User: Which surface does my minibinder cover on this Laminin G domain-containing protein from Capitella teleta?

Target sequence: MASAYLLLVLMISQVQGGPNGEEPVDTVGNDNDEEVDWCSAPMTVGKVFTGRRIVDRVIFEDFEDEILFAKIGFTADGEEFMLTPRRYGNSSRLLVQQGYVEPGNEAHRYISEPLSTDGIRIEIVDNFLTIFNGTTTDSAAAFIHTNESVSGRFRLLDVTTYITNLTMKIPCKGWY

Starting binder sequence: NERRRRFRRRLQRLMRLLKEDIARLAREVKRDDTPRSRYRLQSAQYDLLDAIRDDLAFRRRYR

A model of the two together, with the target as the first chain:
């Protein structure tokens, strides 16, 4: 819990939109989406978010372009994941890279079916880390990872967007 | 042709931003040289090469 204040300070110092422009929309927070009090921060092309938030879900939405290129780093279950929604031919797909890789070695790589522009949702429930092709749990899963030691939360690392502005949303309980 | 011009502008912007990332990540490797920091740098370098390849393919198709 000592890191709650530190994480809030880091978020404010790394995300200009949150404390400067938009106030979070406050509602009573719960475990399901209808009762979640979402806090949002605009992610501007070329800016790197390095806030290191610990959350159980995050949404990236409000894409201004059908062509995606972003890098979303996080750790879960002691492993580093790098998500890269990016162009593959005529569509955008999600590249998922899992694990640490030394030069010359391959990471575990997975390329999803074509993405929509509705958004991307990352969520942990029980032992499942799911990345959705969309902002709701009704969306198709783009990637599923399961491990008995998944802690029910993950830590965001660096988030960068290269082609389209977007909005990052997390439960306000995860802001500090 | 507006769609084509918009796509080209976005590719150029992507390449510029990836070059900036590579510079930042190179400084991180210099500061803290680990398998993780080296991997991040290498990944950005491959992403830039892919973007350059896409730009070249686009130029050949739509001069």
């Amino acid at each position: 819990m000592a890191s709650a204040y530190l994480l809030l300070v880091l978020m404010i110092s790394q995300v200009q939109g949150g404390p400067n422009g938009e106030e979070p929309v406050d509602t009573v927070g719960n475990d399901n989406d209808e009762e979640v009090d979402w806090c949002s921060a605009p992610m501007t092309v070329g800016k790197v978010f390095t806030g290191r938030r610990i959350v159980d879900r995050v949404i990236f939405e409000d894409f201004e372009d059908e062509i995606l290129f972003a890098k979303i780093g996080f750790t879960a279950d002691g492993e580093e994941f790098m998500l890269t929604p990016r162009r593959y031919g005529n569509s955008s797909r999600l590249l998922v890279q899992q694990g640490y890789v030394e030069p010359g070695n391959e990471a575990h790589r997975y390329i999803s079916e074509p993405l929509s522009t509705d958004g991307i949702r990352i969520e942990i429930v029980d032992n499942f880390l799911t990345i959705f092709n969309g902002t709701t749990t009704d969306s198709a899963a783009a990637f599923i990872h399961t491990n008995e030691s998944v802690s029910g939360r993950f830590r965001l690392l660096d988030v960068t967007t290269y082609i389209t502005n977007l909005t990052m949303k997390i439960p306000c309980k995860g802001w500090y | 042709n507006e769609r084509r011009r918009r796509f080209r502008r976005r590719l150029q912007r992507l390449m510029r931003l990836l070059k900036e990332d590579i510079a930042r990540l190179a400084r991180e490797v210099k500061r803290d040289d680990t398998p993780r920091s080296r991997y991040r740098l290498q990944s950005a370098q491959y992403d830039l090469l892919d973007a350059i390849r896409d730009d070249l393919a686009f130029r050949r198709r739509y001069r």

Model: It covers a patch of strands and adjoining loops. Binder helix 1 lies against the target's I67, F69, Y162 and I163, while helix 2 meets the target's charged K71, E80, R86 and R87. All structures and binding effects here are computed, not measured.

User: Taking this as the parent sequence, does L18D weaken or strengthen binding to the target?

Model: It weakens predicted binding. L18, on binder helix 1, rests against target Y162. The variant cannot be placed reliably, but a charge is probably a poor substitute for leucine beside that ring. The parent sequence stays, as it does unless a round improves on it.

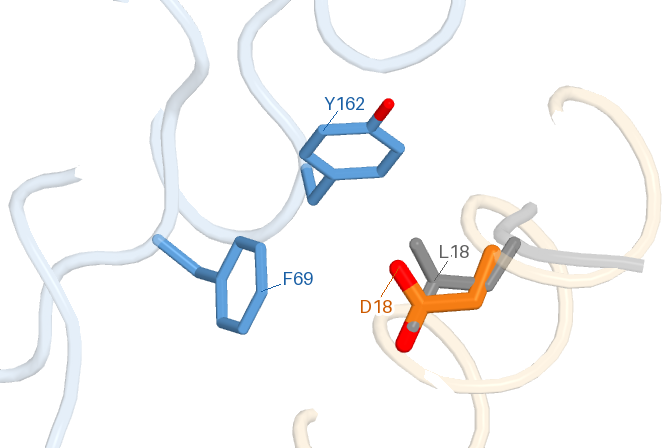
L18D is laid onto the parent sequence's pose, with the old side chain gray, the new one orange, and target F69 and Y162 blue. Each close-up shows one of several predicted models, with close polar atoms joined by dashes; a bond that most other predictions lack is treated as absent in the text.

User: In which direction does L14Q push binding?

Model: Downward, in the prediction. L14, on binder helix 1, nestles among target F69, Y162 and I163. No dependable pose emerges for the variant, though a polar amide would plausibly suit this hydrophobic cluster less well.

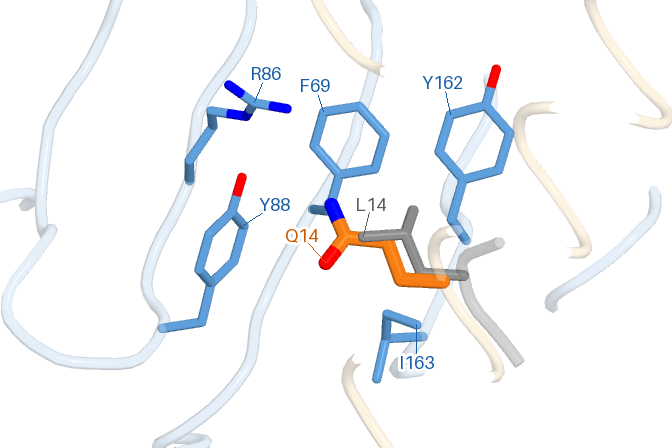
L14Q is shown with target F69, R86, Y88, Y162 and I163.

User: With F7L, does the binder become less sticky toward the target?

Model: No, it is predicted to be about equally sticky. F7, on binder helix 1, leans on target I67 and R87. Leucine keeps the hydrophobic character, but the variant's placement is too uncertain to say whether it keeps those contacts. The edit is not adopted.

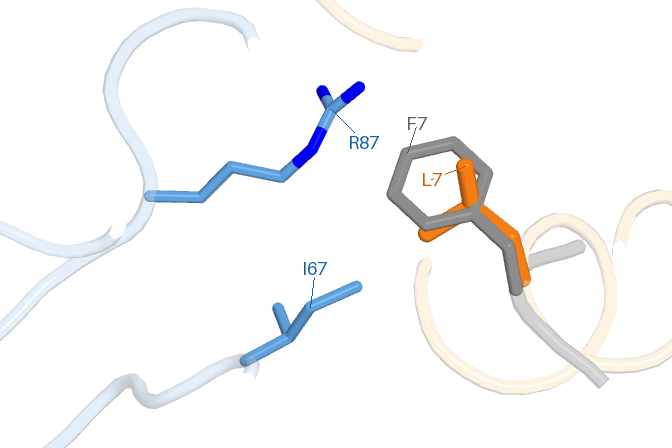
F7L is shown with target I67 and R87.

User: Does D47E weaken or strengthen binding?

Model: It weakens modelled binding. D47, on binder helix 2, touches target F69 and forms salt bridges with target K71 and R86. Glutamate keeps the charge but is one carbon longer, so reach may matter here, although there is no trustworthy pose to confirm it.

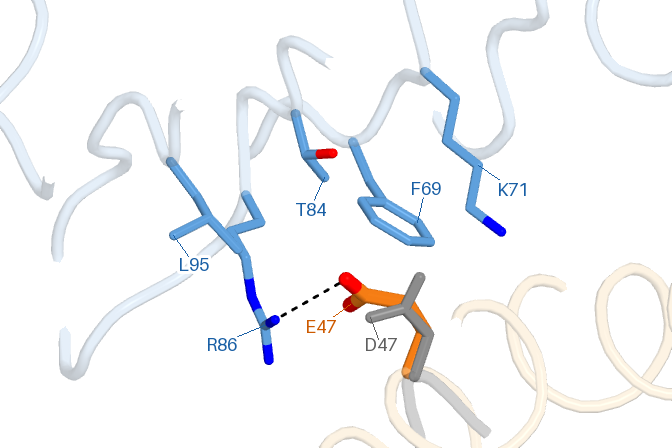
D47E is shown with target F69, K71, T84, R86 and L95.

User: In which direction does D47R push it?

Model: Downward as well, by prediction, and again the geometry is unresolved. Arginine would bring a long, positive side chain toward target K71 and R86, both positive themselves. Together, the two rounds suggest that this site prefers a short acidic residue.

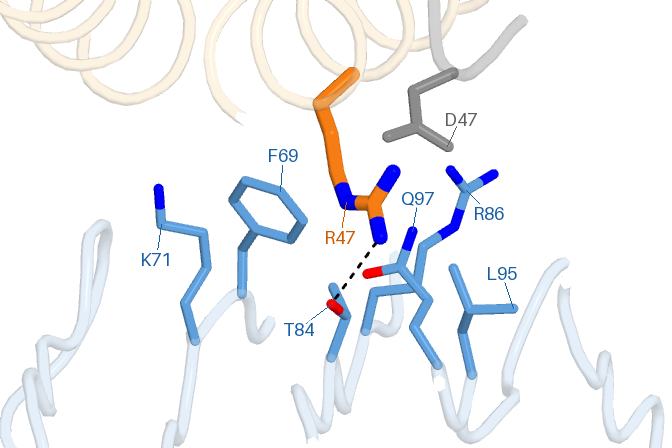
D47R is shown with target F69, K71, R86 and their neighbors.

User: Does A44V make the binder less sticky?

Model: No, its computed stickiness is about the same. A44, on binder helix 2, only grazes target K71, whereas the larger valine settles against it. The added contact brings no clear gain, so alanine stays.

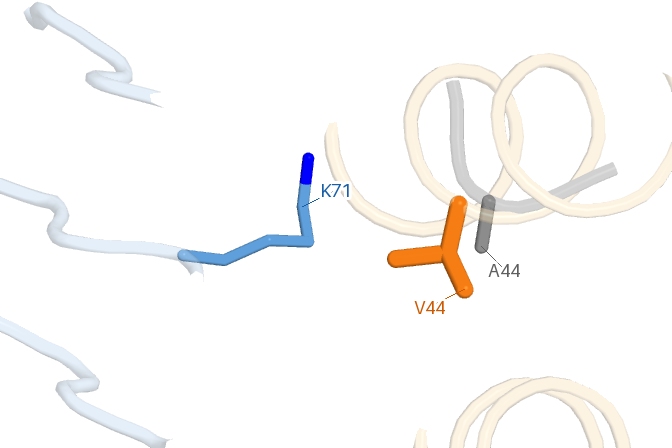
A44V is shown with target K71.

User: Does L17N+R36Y weaken or strengthen binding?

Model: It greatly strengthens predicted binding, and this variant becomes the parent sequence. On binder helix 1, N17 keeps leucine's contact with target Y162 and adds a hydrogen bond to that residue's backbone. On helix 2, R36 has a salt bridge with target E80; Y36 instead lies against target E80, M82 and L157 and hydrogen-bonds to target D158. Tyrosine seems suited to this mixed patch, offering a ring to the nonpolar side chains and a hydroxyl to the acid.

Elsewhere, binder R24, Y39 and R40 gain contacts with target V48, M82 and K71, respectively, while binder D50 stops packing against target R86. Since the edits arrive together, neither can take the credit alone.

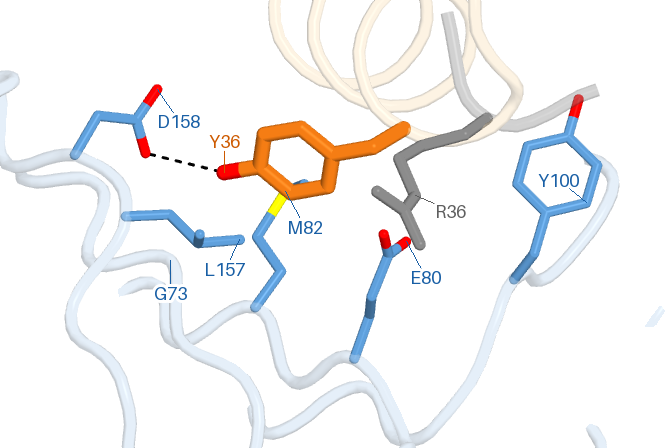
R36Y is shown with target E80, M82, Y100, L157 and D158.

User: In which direction does R24S push binding?

Model: Sharply downward, in the model. R24, on binder helix 1, lies against target V48, and serine, probably too short to reach, holds no lasting contact. Binder F7 gains target Y88, but binder Y39 loses its packing with target V101, and binder R40 with target K71 and M82. The effect appears to spread to the other helix.

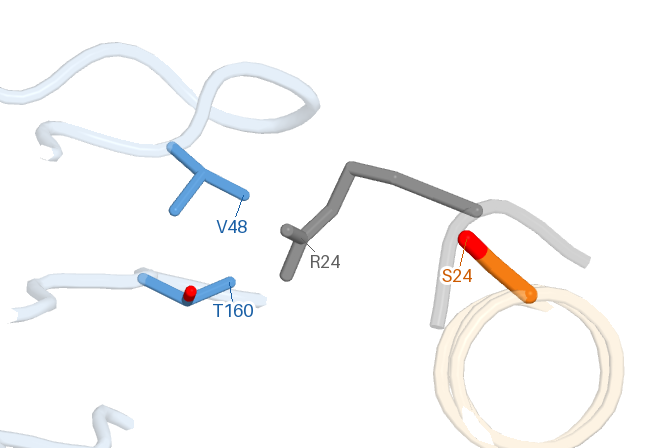
R24S is shown with target V48 and T160.

User: With R13Y, does the binder become less sticky?

Model: No, it is predicted to become stickier, and the edit joins the parent sequence. R13, on binder helix 1, only brushes target Y162 and I163. Tyrosine sits against target V45 and I163, nonpolar loop residues that likely suit a ring better than a charged group. Binder F7 also picks up target Y88, and binder Q42 picks up target P103.

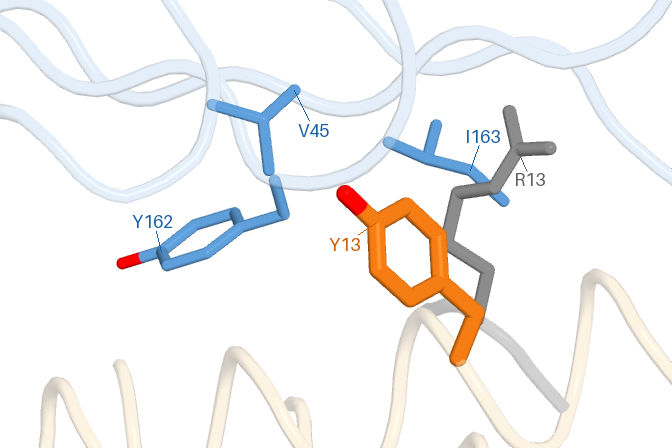
R13Y is shown with target V45, Y162 and I163.

User: Does Y39R weaken or strengthen binding?

Model: Neither; predicted binding is about steady. Y39, on binder helix 2, contacts target M82, Q97, Y100 and V101, with a hydrogen bond to Q97. Arginine retains target M82 and Y100, forms a salt bridge with target E80 and hydrogen-bonds to the backbone of target G99. One set of interactions seems to offset the other, and tyrosine stays.

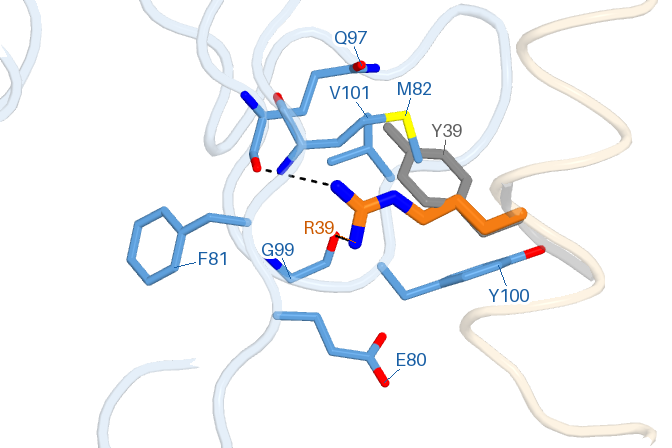
Y39R is shown with target E80, M82, Q97, G99, Y100 and V101.

User: In which direction does D21P push binding?

Model: Steeply downward, as computed. D21, on binder helix 1, both touches and hydrogen-bonds to target Y162. The variant has no reliable bound arrangement, but proline's side chain cannot make that bond, and it may also distort the helix.

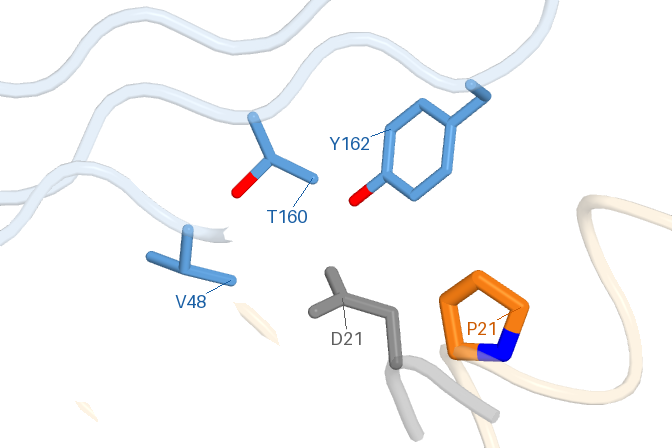
D21P is shown with target V48, T160 and Y162.

User: Is the R40Q variant less sticky toward the target?

Model: Yes, it is expected to be less sticky. In the parent sequence, R40 on binder helix 2 lies against target K71 and M82, forms a salt bridge with target D158 and hydrogen-bonds to target Y162. Glutamine manages only a hydrogen bond to D158, presumably lacking the length and charge to link these partners. Binder S43 gains a backbone hydrogen bond with target K71, while binder Y46 loses target P103.

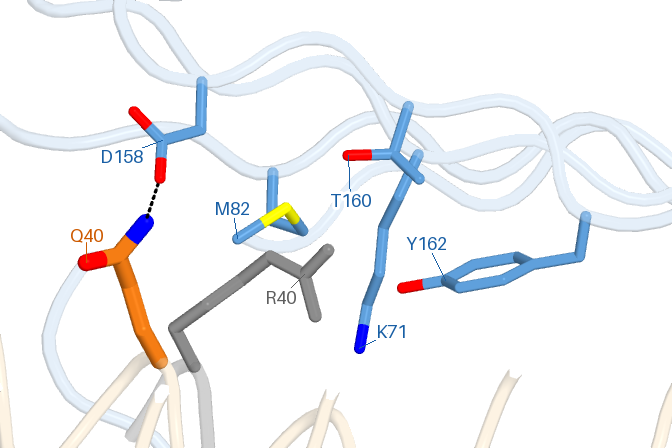
R40Q is shown with target K71, M82, D158, T160 and Y162.

User: Does Y36I weaken or strengthen binding?

Model: It weakens predicted binding considerably. Isoleucine gives up the binder tyrosine's contacts with target E80, M82, L157 and D158, and meets target Y100 instead. It probably cannot fill that patch, and it has no hydroxyl to offer. Binder R40 also trades its contacts with target K71 and Y162 for a salt bridge with target E80, binder F7 loses target G89, and binder E28 comes near the like charge of target D158.

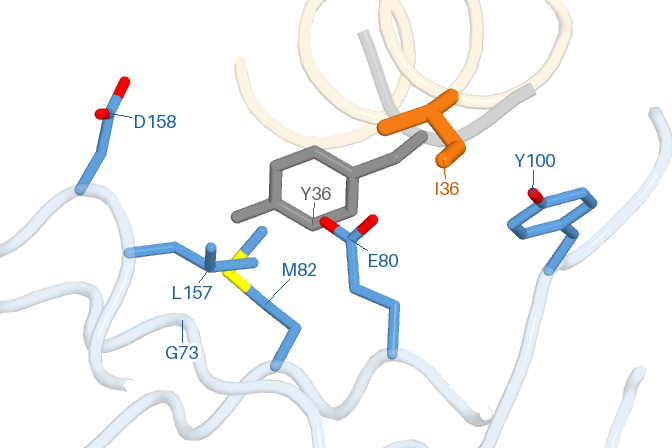
Y36I is shown with target E80, M82, Y100, L157 and D158.

User: In which direction does D54Q push binding?

Model: Upward, in the prediction, so the edit enters the parent sequence. D54, on binder helix 2, has a salt bridge with target R86 and both touches and hydrogen-bonds to target Y88. Glutamine keeps only the packing against Y88, so the local contacts do not explain the gain.

It may come from shifts elsewhere: binder F7 and L11 gain target E66 and I67, respectively, and binder Y39 hydrogen-bonds to the backbone of target V101, although binder N17 loses its packing against target Y162.

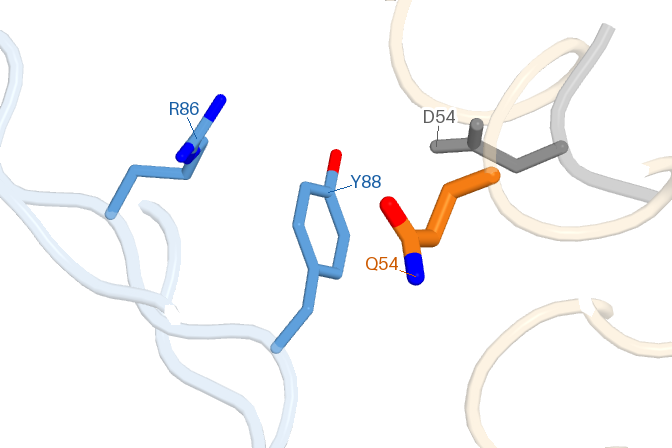
D54Q is shown with target R86 and Y88.

User: With D21R, does the binder become less sticky?

Model: Yes, far less sticky in the model. Arginine still touches target Y162 but loses aspartate's hydrogen bond. Binder R24 loses target V48, binder R40 loses target K71, and binder Y39 loses its bond to the backbone of target V101. Taken with D21P, this suggests that the position needs a compact hydrogen-bond acceptor.

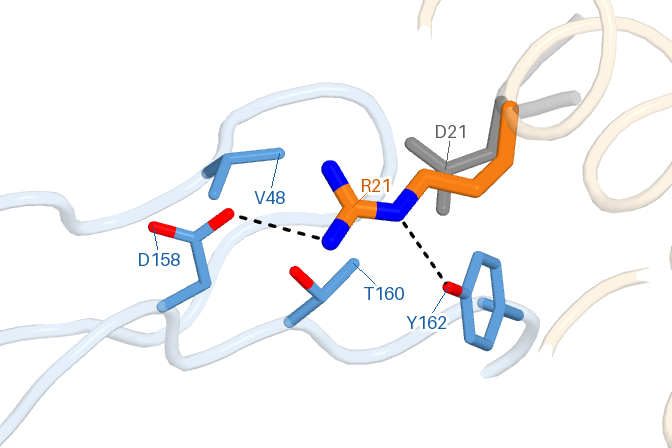
D21R is shown with target V48, D158, T160 and Y162.

User: Does Y13I weaken or strengthen binding?

Model: It weakens computed binding. Binder Y13 covers target V45 and I163, whereas isoleucine merely skims target Y162. The contacts that binder F7, L11 and Y39 gain with D54Q also disappear. Since both arginine and isoleucine trail tyrosine here, the ring's shape and reach probably matter more than hydrophobicity alone.

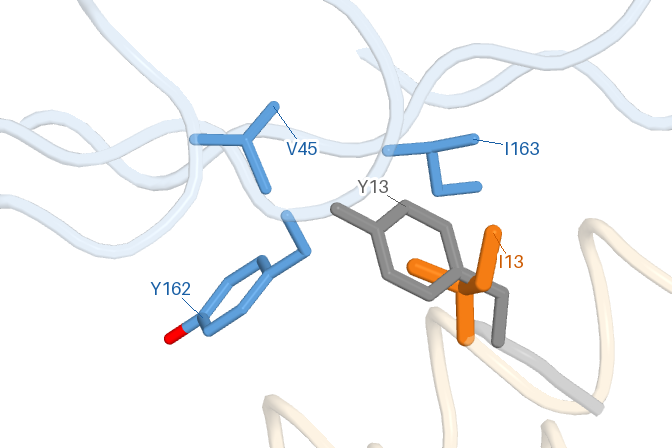
Y13I is shown with target V45, Y162 and I163.

User: Which design comes out best overall?

Model: The one carrying R13Y+L17N+R36Y+D54Q. It is predicted to bind far better than the starting design, and its interface is modelled with confidence.

Its sequence: NERRRRFRRRLQYLMRNLKEDIARLAREVKRDDTPYSRYRLQSAQYDLLDAIRQDLAFRRRYR

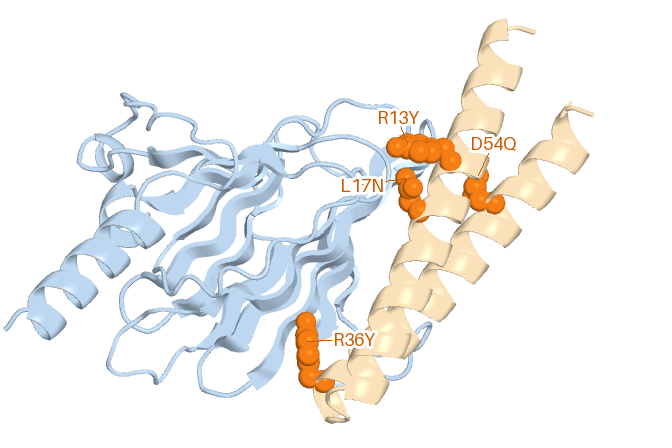
The whole final complex is shown with the target pale blue, the binder pale orange, and the side chains of R13Y+L17N+R36Y+D54Q as orange spheres.

User: What does this target want from a binder?

Model: On binder helix 1, the predictions favor a close fit around the target loop bearing Y162 and I163. That means an aromatic ring at binder position 13, leucines at 14 and 18, and a hydrogen-bonding aspartate at 21, with a long arginine at 24 reaching target V48. Binder N17 adds a bond to the loop's backbone, though its benefit is seen only alongside R36Y.

On binder helix 2, they favor tyrosine at 36 against target E80, M82 and L157, arginine at 40 spanning target K71, M82 and Y162, and a short acid at 47 paired with target K71. Neutral glutamine is preferred to aspartate at binder position 54, beside target Y88. F7L, Y39R and A44V make little predicted difference.

The predictions disfavor polar replacements for binder L14 and L18, proline or arginine at 21, a longer or positive side chain at 47, shortening R24 or R40, and isoleucine in place of Y13 or Y36.